Side-chain replacements in a minibinder against ribosomal protein uL23

The target is large ribosomal subunit protein uL23 from the Microgenomates group, possibly a single domain of it.

Target sequence: MNRIILKPLITEKSMKEAALGRFTFAVAPGSNKNEIAQAVAAAFKVKPIKVQTITVPGKTKRAGRTRQQTTSQPWKKAIVTLEKGQKIDLFDVTEGHPEHGEGSHK

Starting design, a 77-residue minibinder: SPAEEARERRLIFIYNSLQFVRQNYEPFSSREIREILRNVRRFLRRIRLSSRRLRRLARRIRRRMREVRRELRRREQ

Folding the sequences together gives this model.
Amino acid sequence: MNRIILKPLITEKSMKEAALGRFTFAVAPGSNKNEIAQAVAAAFKVKPIKVQTITVPGKTKRAGRTRQQTTSQPWKKAIVTLEKGQKIDLFDVTEGHPEHGEGSHK
Amino acid sequence: SPAEEARERRLIFIYNSLQFVRQNYEPFSSREIREILRNVRRFLRRIRLSSRRLRRLARRIRRRMREVRRELRRREQ
């Protein structure tokens, strides 16, 4: 099972976009818009109507004298637009981790 | 009102995102967590909390921020 949503982005820009019903995430680079919409709907209990993706190039360190460029890995940003007037519920954290937390017995 | 609805959407996004962070600290560096906490704190200082619902959301967010801040301290030990 692929993890599509890597993490929500919580920045001044993303919080501003949230006012417009747009939620912003870092997503798996190979994911497509349909996969992202389904993953966001499941994880955040929302109904997306539009997904915009932006491939953010890796950060390249360009020290003028160096023959070797260092490039951080590119990543994909997704901006997910929700249906107008949609009520968005708060959700409580559940113990969904397979790591040995309190909920694991094996 | 439209302005209150927009504020509510921002608060809900922040709350649900902090819940995600609380469950999944691994994808976040300590620097990212500090930045998240700073961004949310600055936002909460500036947002008008004109209704009981907005004030309740902000209070829940502050509670989650304390939990996230506690984890940040554990990492930096």
């Amino acid at each position: 099972m692929n993890r599509i949503i890597l993490k929500p982005l919580i920045t001044e820009k993303s919080m501003k976009e949230a006012a417009l019903g747009r939620f912003t995430f870092a997503v798996a680079p190979g994911s497509n818009k349909n996969e992202i919409a389904q993953a966001v709907a499941a994880a955040f209990k929302v109904k997306p109507i539009k997904v915009q993706t932006i491939t953010v190039p890796g950060k390249t360190k360009r020290a003028g004298r160096t023959r070797q460029q260092t490039t951080s890995q590119p990543w994909k940003k997704a901006i997910v637009t929700l249906e107008k007037g949609q009520k968005i519920d708060l959700f409580d954290v559940t113990e969904g981790h397979p790591e040995h937390g309190e909920g694991s017995h094996k | 009102s439209p302005a209150e609805e927009a504020r509510e959407r921002r608060l809900i996004f922040i709350y649900n995102s902090l819940q995600f962070v609380r469950q999944n600290y691994e994808p976040f560096s300590s620097r990212e967590i500090r930045e998240i906490l700073r961004n949310v704190r600055r936002f909460l200082r500036r947002i008008r909390l004109s209704s009981r619902r907005l004030r309740r959301l902000a209070r829940r967010i502050r509670r989650r921020m304390r939990e996230v801040r506690r984890e940040l301290r554990r990492r930096e030990q």

All structures and binding effects described here are computed, and none was measured.

Round 1 tests A6M in the binder's first helix, where alanine rests against target A19. Predicted binding is weaker. Methionine reaches only that same residue, so the extra length appears to buy nothing.

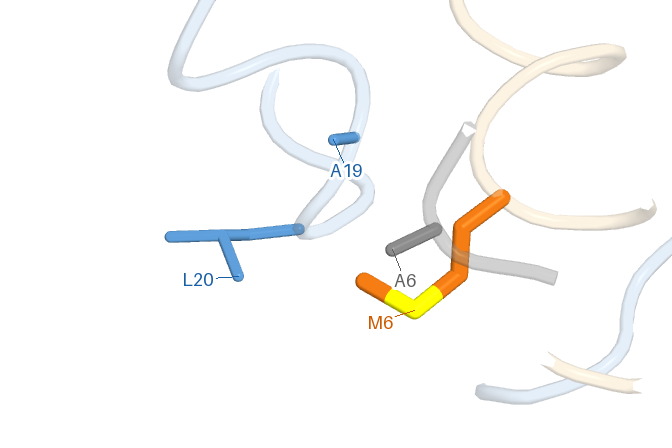
A6M near target A19 and L20, with the old side chain gray, the new one orange and target residues blue. The close-ups each come from a single predicted structure, whose polar contacts are dashed; some don't hold up in repeat predictions, and the text doesn't count them.

Round 2 makes N24Y/R46E in the starting design. Binder N24 has no lasting target contact, while R46, in the second helix, forms a salt bridge with target E12. The pair is predicted to be damaging. Neither new residue engages the target. Reversing the charge near E12 is a plausible cause, though it is not tested alone.

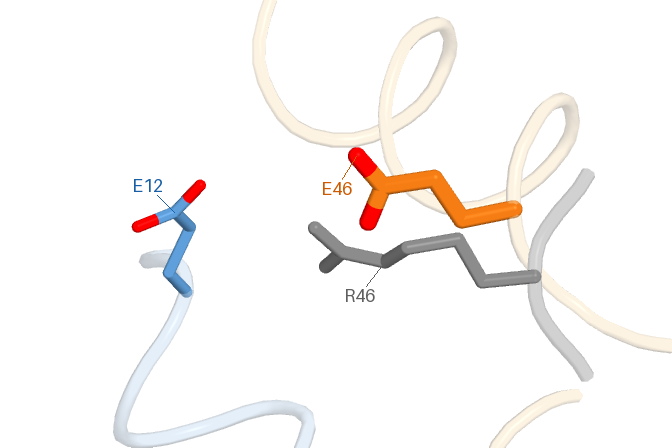
R46E and target E12.

In round 3, R10W/N39S replaces two residues that hydrogen-bond to the target backbone, R10 at M15 and N39 at I10. The arginine also lies against target A18 and A19. Predicted binding is reduced. Serine keeps its bond, whereas tryptophan contacts target K16, A18 and A19 but loses the bond to M15. That loss may contribute, as may the broken salt bridge between binder R42 and target E12.

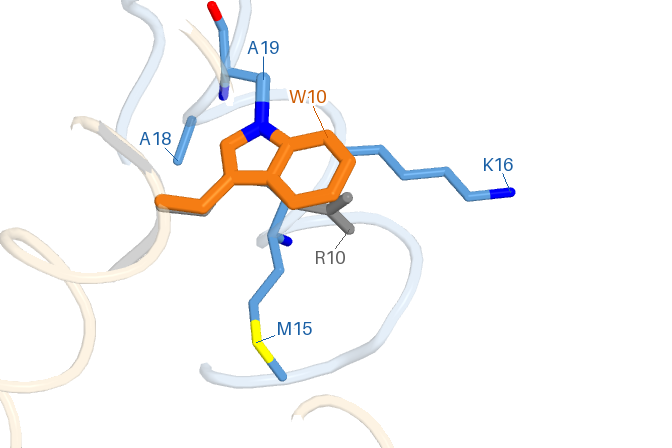
R10W with target M15, K16, A18 and A19.

Round 4 introduces I12P at a first-helix position that nestles against target I88 and L90. This replacement is predicted to be damaging. Proline retains only the I88 contact and, lacking a backbone NH, probably strains the helix too.

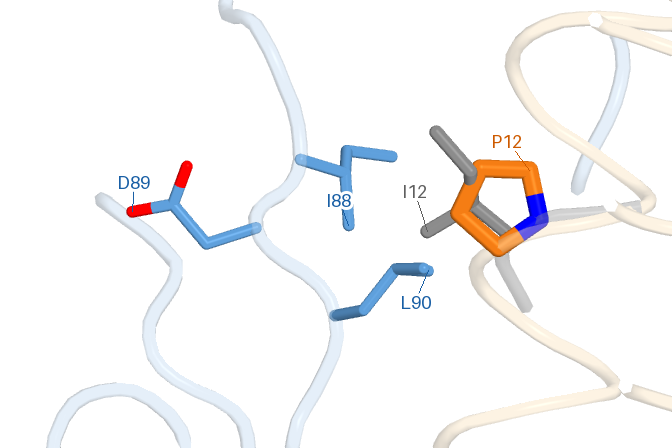
I12P beside target I88, D89 and L90.

Round 5 combines R9A/F20W. Binder R9 hydrogen-bonds to the backbone of target A19, and F20 covers target L6, K7 and P8. The variant has weaker predicted binding. Tryptophan spreads over target I5, L6, P8, A43 and F44 and bonds to the L6 backbone, while alanine only grazes target A18. Shortening residue 9 may cost more than the larger ring gains, but the effects cannot be separated.

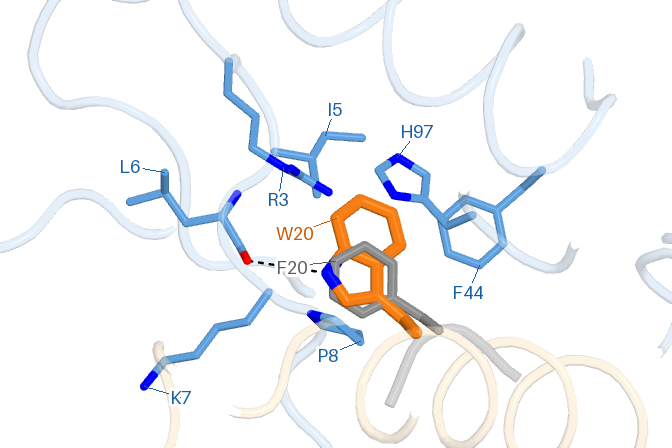
F20W among target I5, L6, K7, P8 and F44.

Round 6 tests R9G/I14T, changing the same arginine and an isoleucine that leans on target M15. Predicted binding is greatly reduced. Both new residues scarcely reach the target, and binder A6 and F13 lose contact with target A19 and A18, respectively. Glycine and threonine are poorer helix formers and offer less nonpolar surface, which may loosen this stretch.

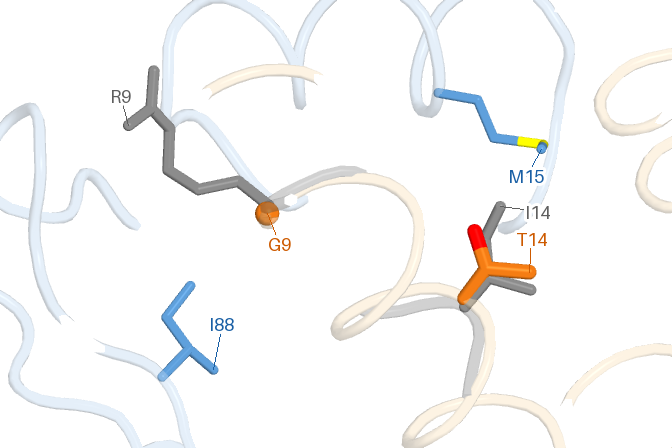
R9G/I14T with target M15 and I88.

In round 7, I14Y/I36W replaces the binder isoleucines that touch target M15 and I10, respectively. The combination is predicted to be severely damaging. No reliable bound arrangement emerges, so new contacts cannot be assigned. One or both rings may be too large for the available space.

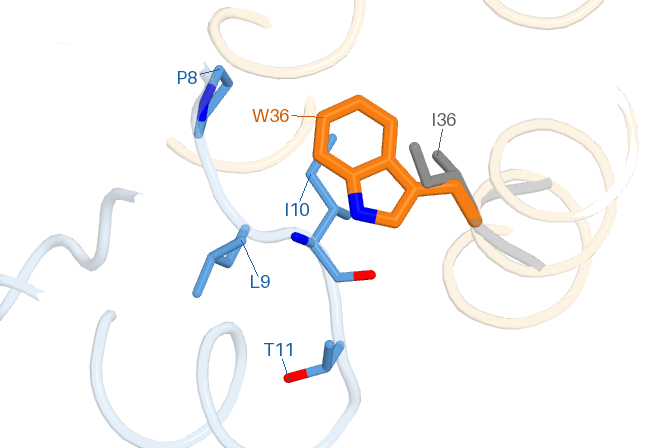
I36W, overlaid on the earlier design's pose, near target P8, L9, I10 and T11.

Round 8 makes R10Y/Q23L. Binder R10 contacts target M15, A18 and A19, while Q23 only brushes target V93 and T94. Predicted binding is weaker, and the starting sequence remains the best design so far. Leucine settles against V93. Tyrosine preserves the M15 backbone bond but loses A19, and binder I14 parts from M15, suggesting that a ring at position 10 may disturb nearby packing.

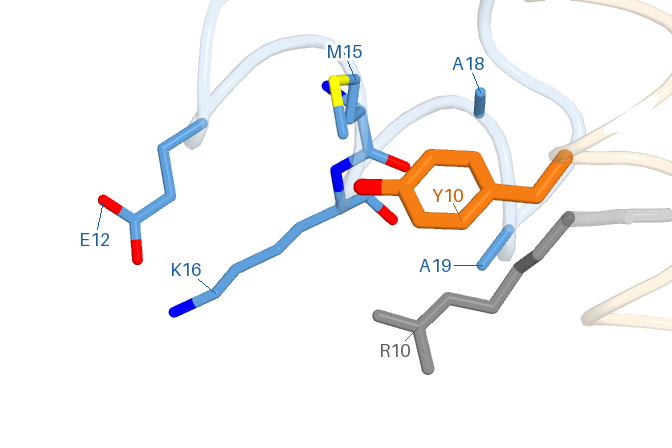
R10Y with target M15, K16, A18 and A19.

Round 9 introduces R22K at a first-helix position with no persistent target contact. It is predicted to be tolerated, without a gain, and is not kept. Lysine likewise stays clear of the target and conserves the charge, which probably explains the indifference.

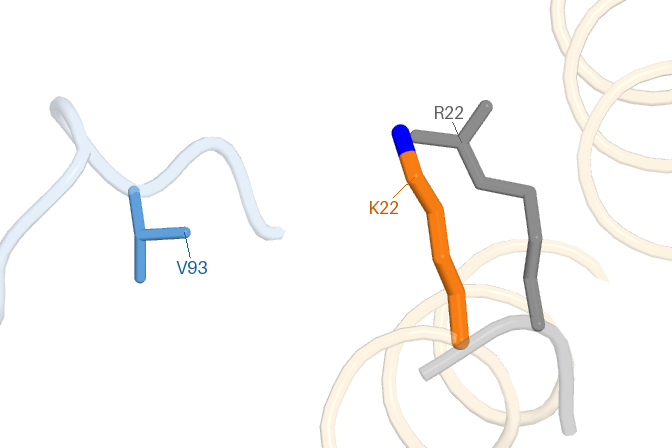
R22K and target V93.

Round 10 tests R10Q alone, again replacing the arginine that bonds to target M15 and lies against A18 and A19. Predicted binding is improved, making this the best design so far. Glutamine keeps all these contacts, so they do not explain the gain. A shorter, neutral side chain may be easier to order, or better suited to the vicinity of positively charged target K16.

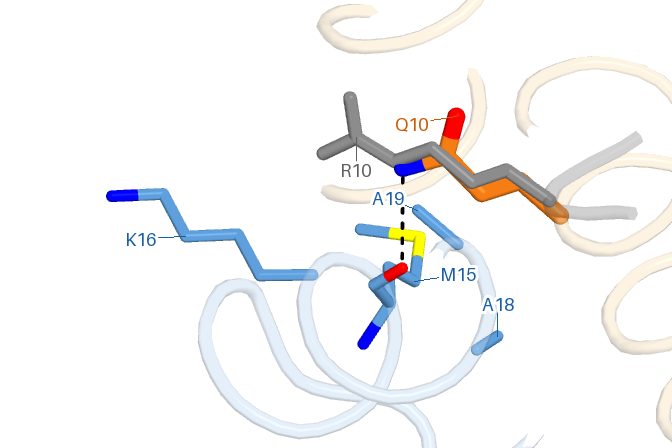
R10Q with target M15, K16, A18 and A19.

Round 11 adds A6V/Q10E to that design. Both old residues touch target A19, and Q10 also contacts A18 and bonds to the M15 backbone. Predicted binding is much weaker. Both new residues touch only A19. Glutamate lacks glutamine's side-chain hydrogen-bond donor and may be repelled by backbone carbonyls, while valine's branching could also unsettle the helix.

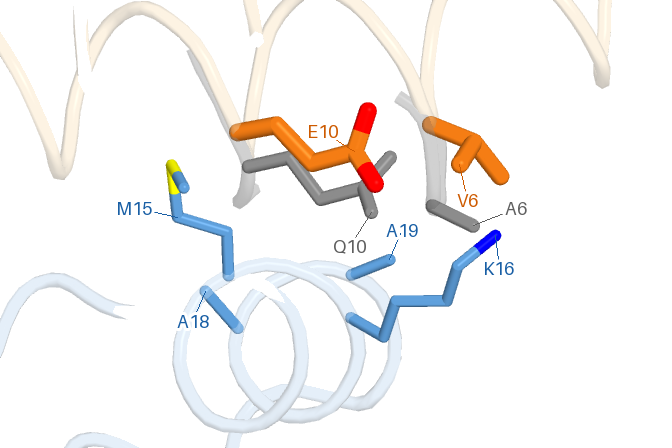
A6V/Q10E near target M15, A18 and A19.

Round 12 makes Q19R/F20Y in the R10Q design. Binder Q19 rests on target F91 and bonds to its backbone, and F20 covers target L6, K7 and P8. The pair is predicted to be advantageous and is carried forward. The binder shifts, with tyrosine meeting target I5, A43 and F44 and hydrogen-bonding to the I5 backbone, while arginine only skims F91. Binder F13 gains contacts with target P8 and M15. A ring with a polar tip plausibly suits this mix of nonpolar side chains and exposed backbone, although neither replacement is tested alone.

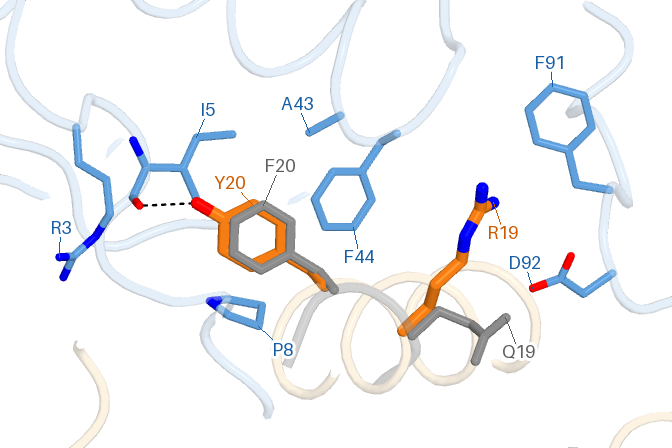
Q19R/F20Y with target I5, P8, A43, F44 and F91.

In round 13, E32Q/R56G changes a second-helix glutamate that lies at the edge of contact with target K7 and a third-helix arginine with no regular target partner. Predicted binding is essentially unchanged, and the pair is not kept. Glutamine remains marginal to K7 and glycine makes no lasting contact, suggesting that neither position contributes much here.

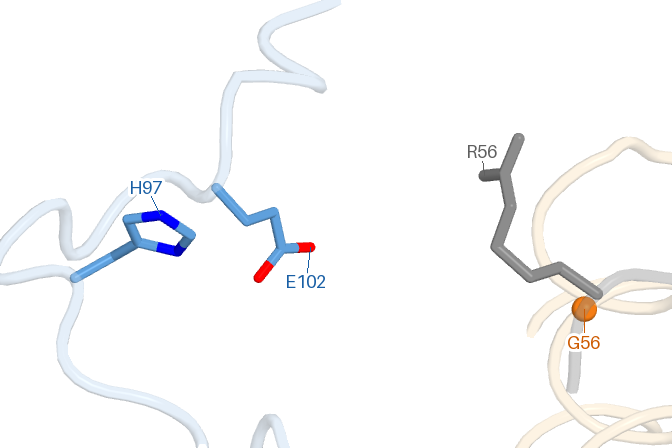
R56G with target H97 and E102.

Round 14 tests N16L/R64K. In the best design so far, binder N16 touches target F44, while R64 in the third helix has no stable target contact. Predicted binding is stronger, and both replacements are retained. Leucine contacts target F44 and L90, and lysine stays out of the interface. Placing a nonpolar side chain between two hydrophobic residues is the likelier explanation, though the pair is not separated.

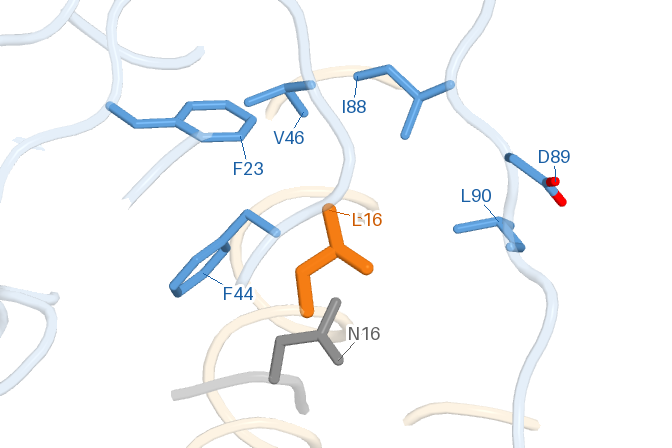
N16L among target F23, F44, V46, I88 and L90.

Round 15 introduces F13L/Y15R. Binder F13 is surrounded by target P8, L9, M15, A18, F23 and F25, and Y15 lies on target L90. These replacements are predicted to be damaging. Arginine still reaches L90, but leucine keeps only A18 and F23. Underfilling the hydrophobic pocket probably matters, although losing the tyrosine ring may also contribute.

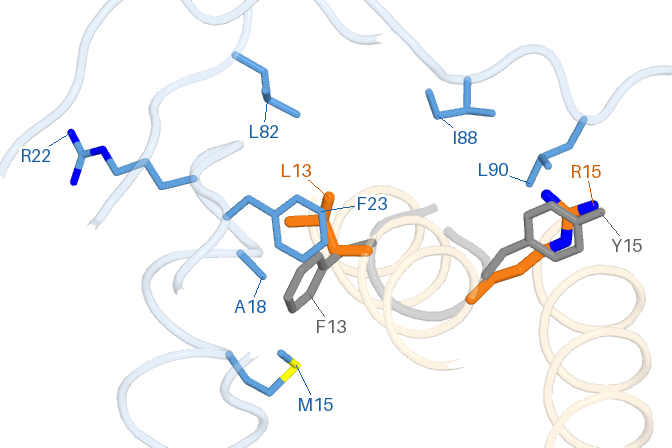
F13L/Y15R with target M15, A18, F23 and L90.

Round 16 tests R9K, replacing the arginine bonded to the backbone of target A19. Predicted binding is about the same, and the replacement is not adopted. Lysine loses the bond and lightly touches target A18, A19, G21 and F23. The bond therefore seems dispensable when a long, positively charged side chain remains.

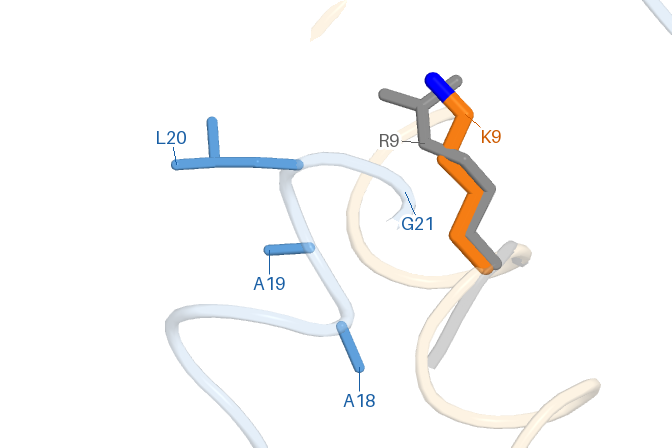
R9K beside target A18, A19, L20 and G21.

The best design overall carries R10Q/N16L/Q19R/F20Y/R64K. Its predicted binding is much stronger than that of the starting design, and its interface is modelled with confidence.

Final sequence: SPAEEARERQLIFIYLSLRYVRQNYEPFSSREIREILRNVRRFLRRIRLSSRRLRRLARRIRRKMREVRRELRRREQ

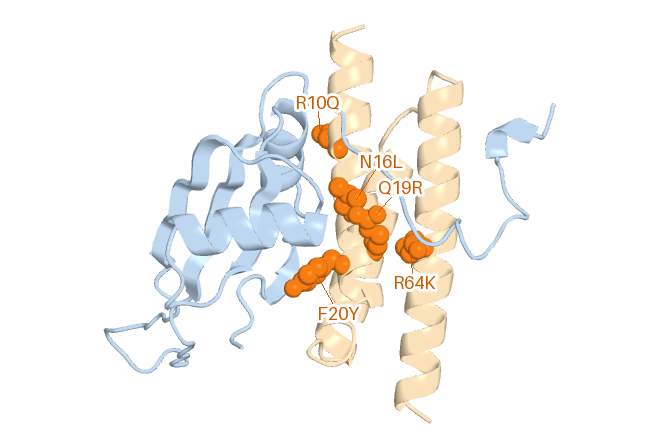
The final complex, with the target pale blue, the binder pale orange and side chains that differ from the start as orange spheres.

For this target, the predictions favor a well-formed first helix with a hydrophobic face. On the binder, this means phenylalanine at 13 in the pocket around target F23 and F25, leucine at 16 against target F44 and L90, and isoleucines at 12 and 14 against target I88 and M15. Polar groups fit at the margins, with glutamine at 10 bonding to the backbone of target M15 and tyrosine at 20 to that of target I5. Alanine suits position 6, and arginine or lysine position 9. The second helix adds I36 against target P8 and N39 bonded to target I10.

The predictions disfavor methionine at binder position 6 and proline at 12. With less certainty, because these replacements come in pairs, they also argue against very small residues at 9, rings or glutamate at 10, a smaller side chain at 13, bulky rings at 14 and 36, and a negative charge facing target E12.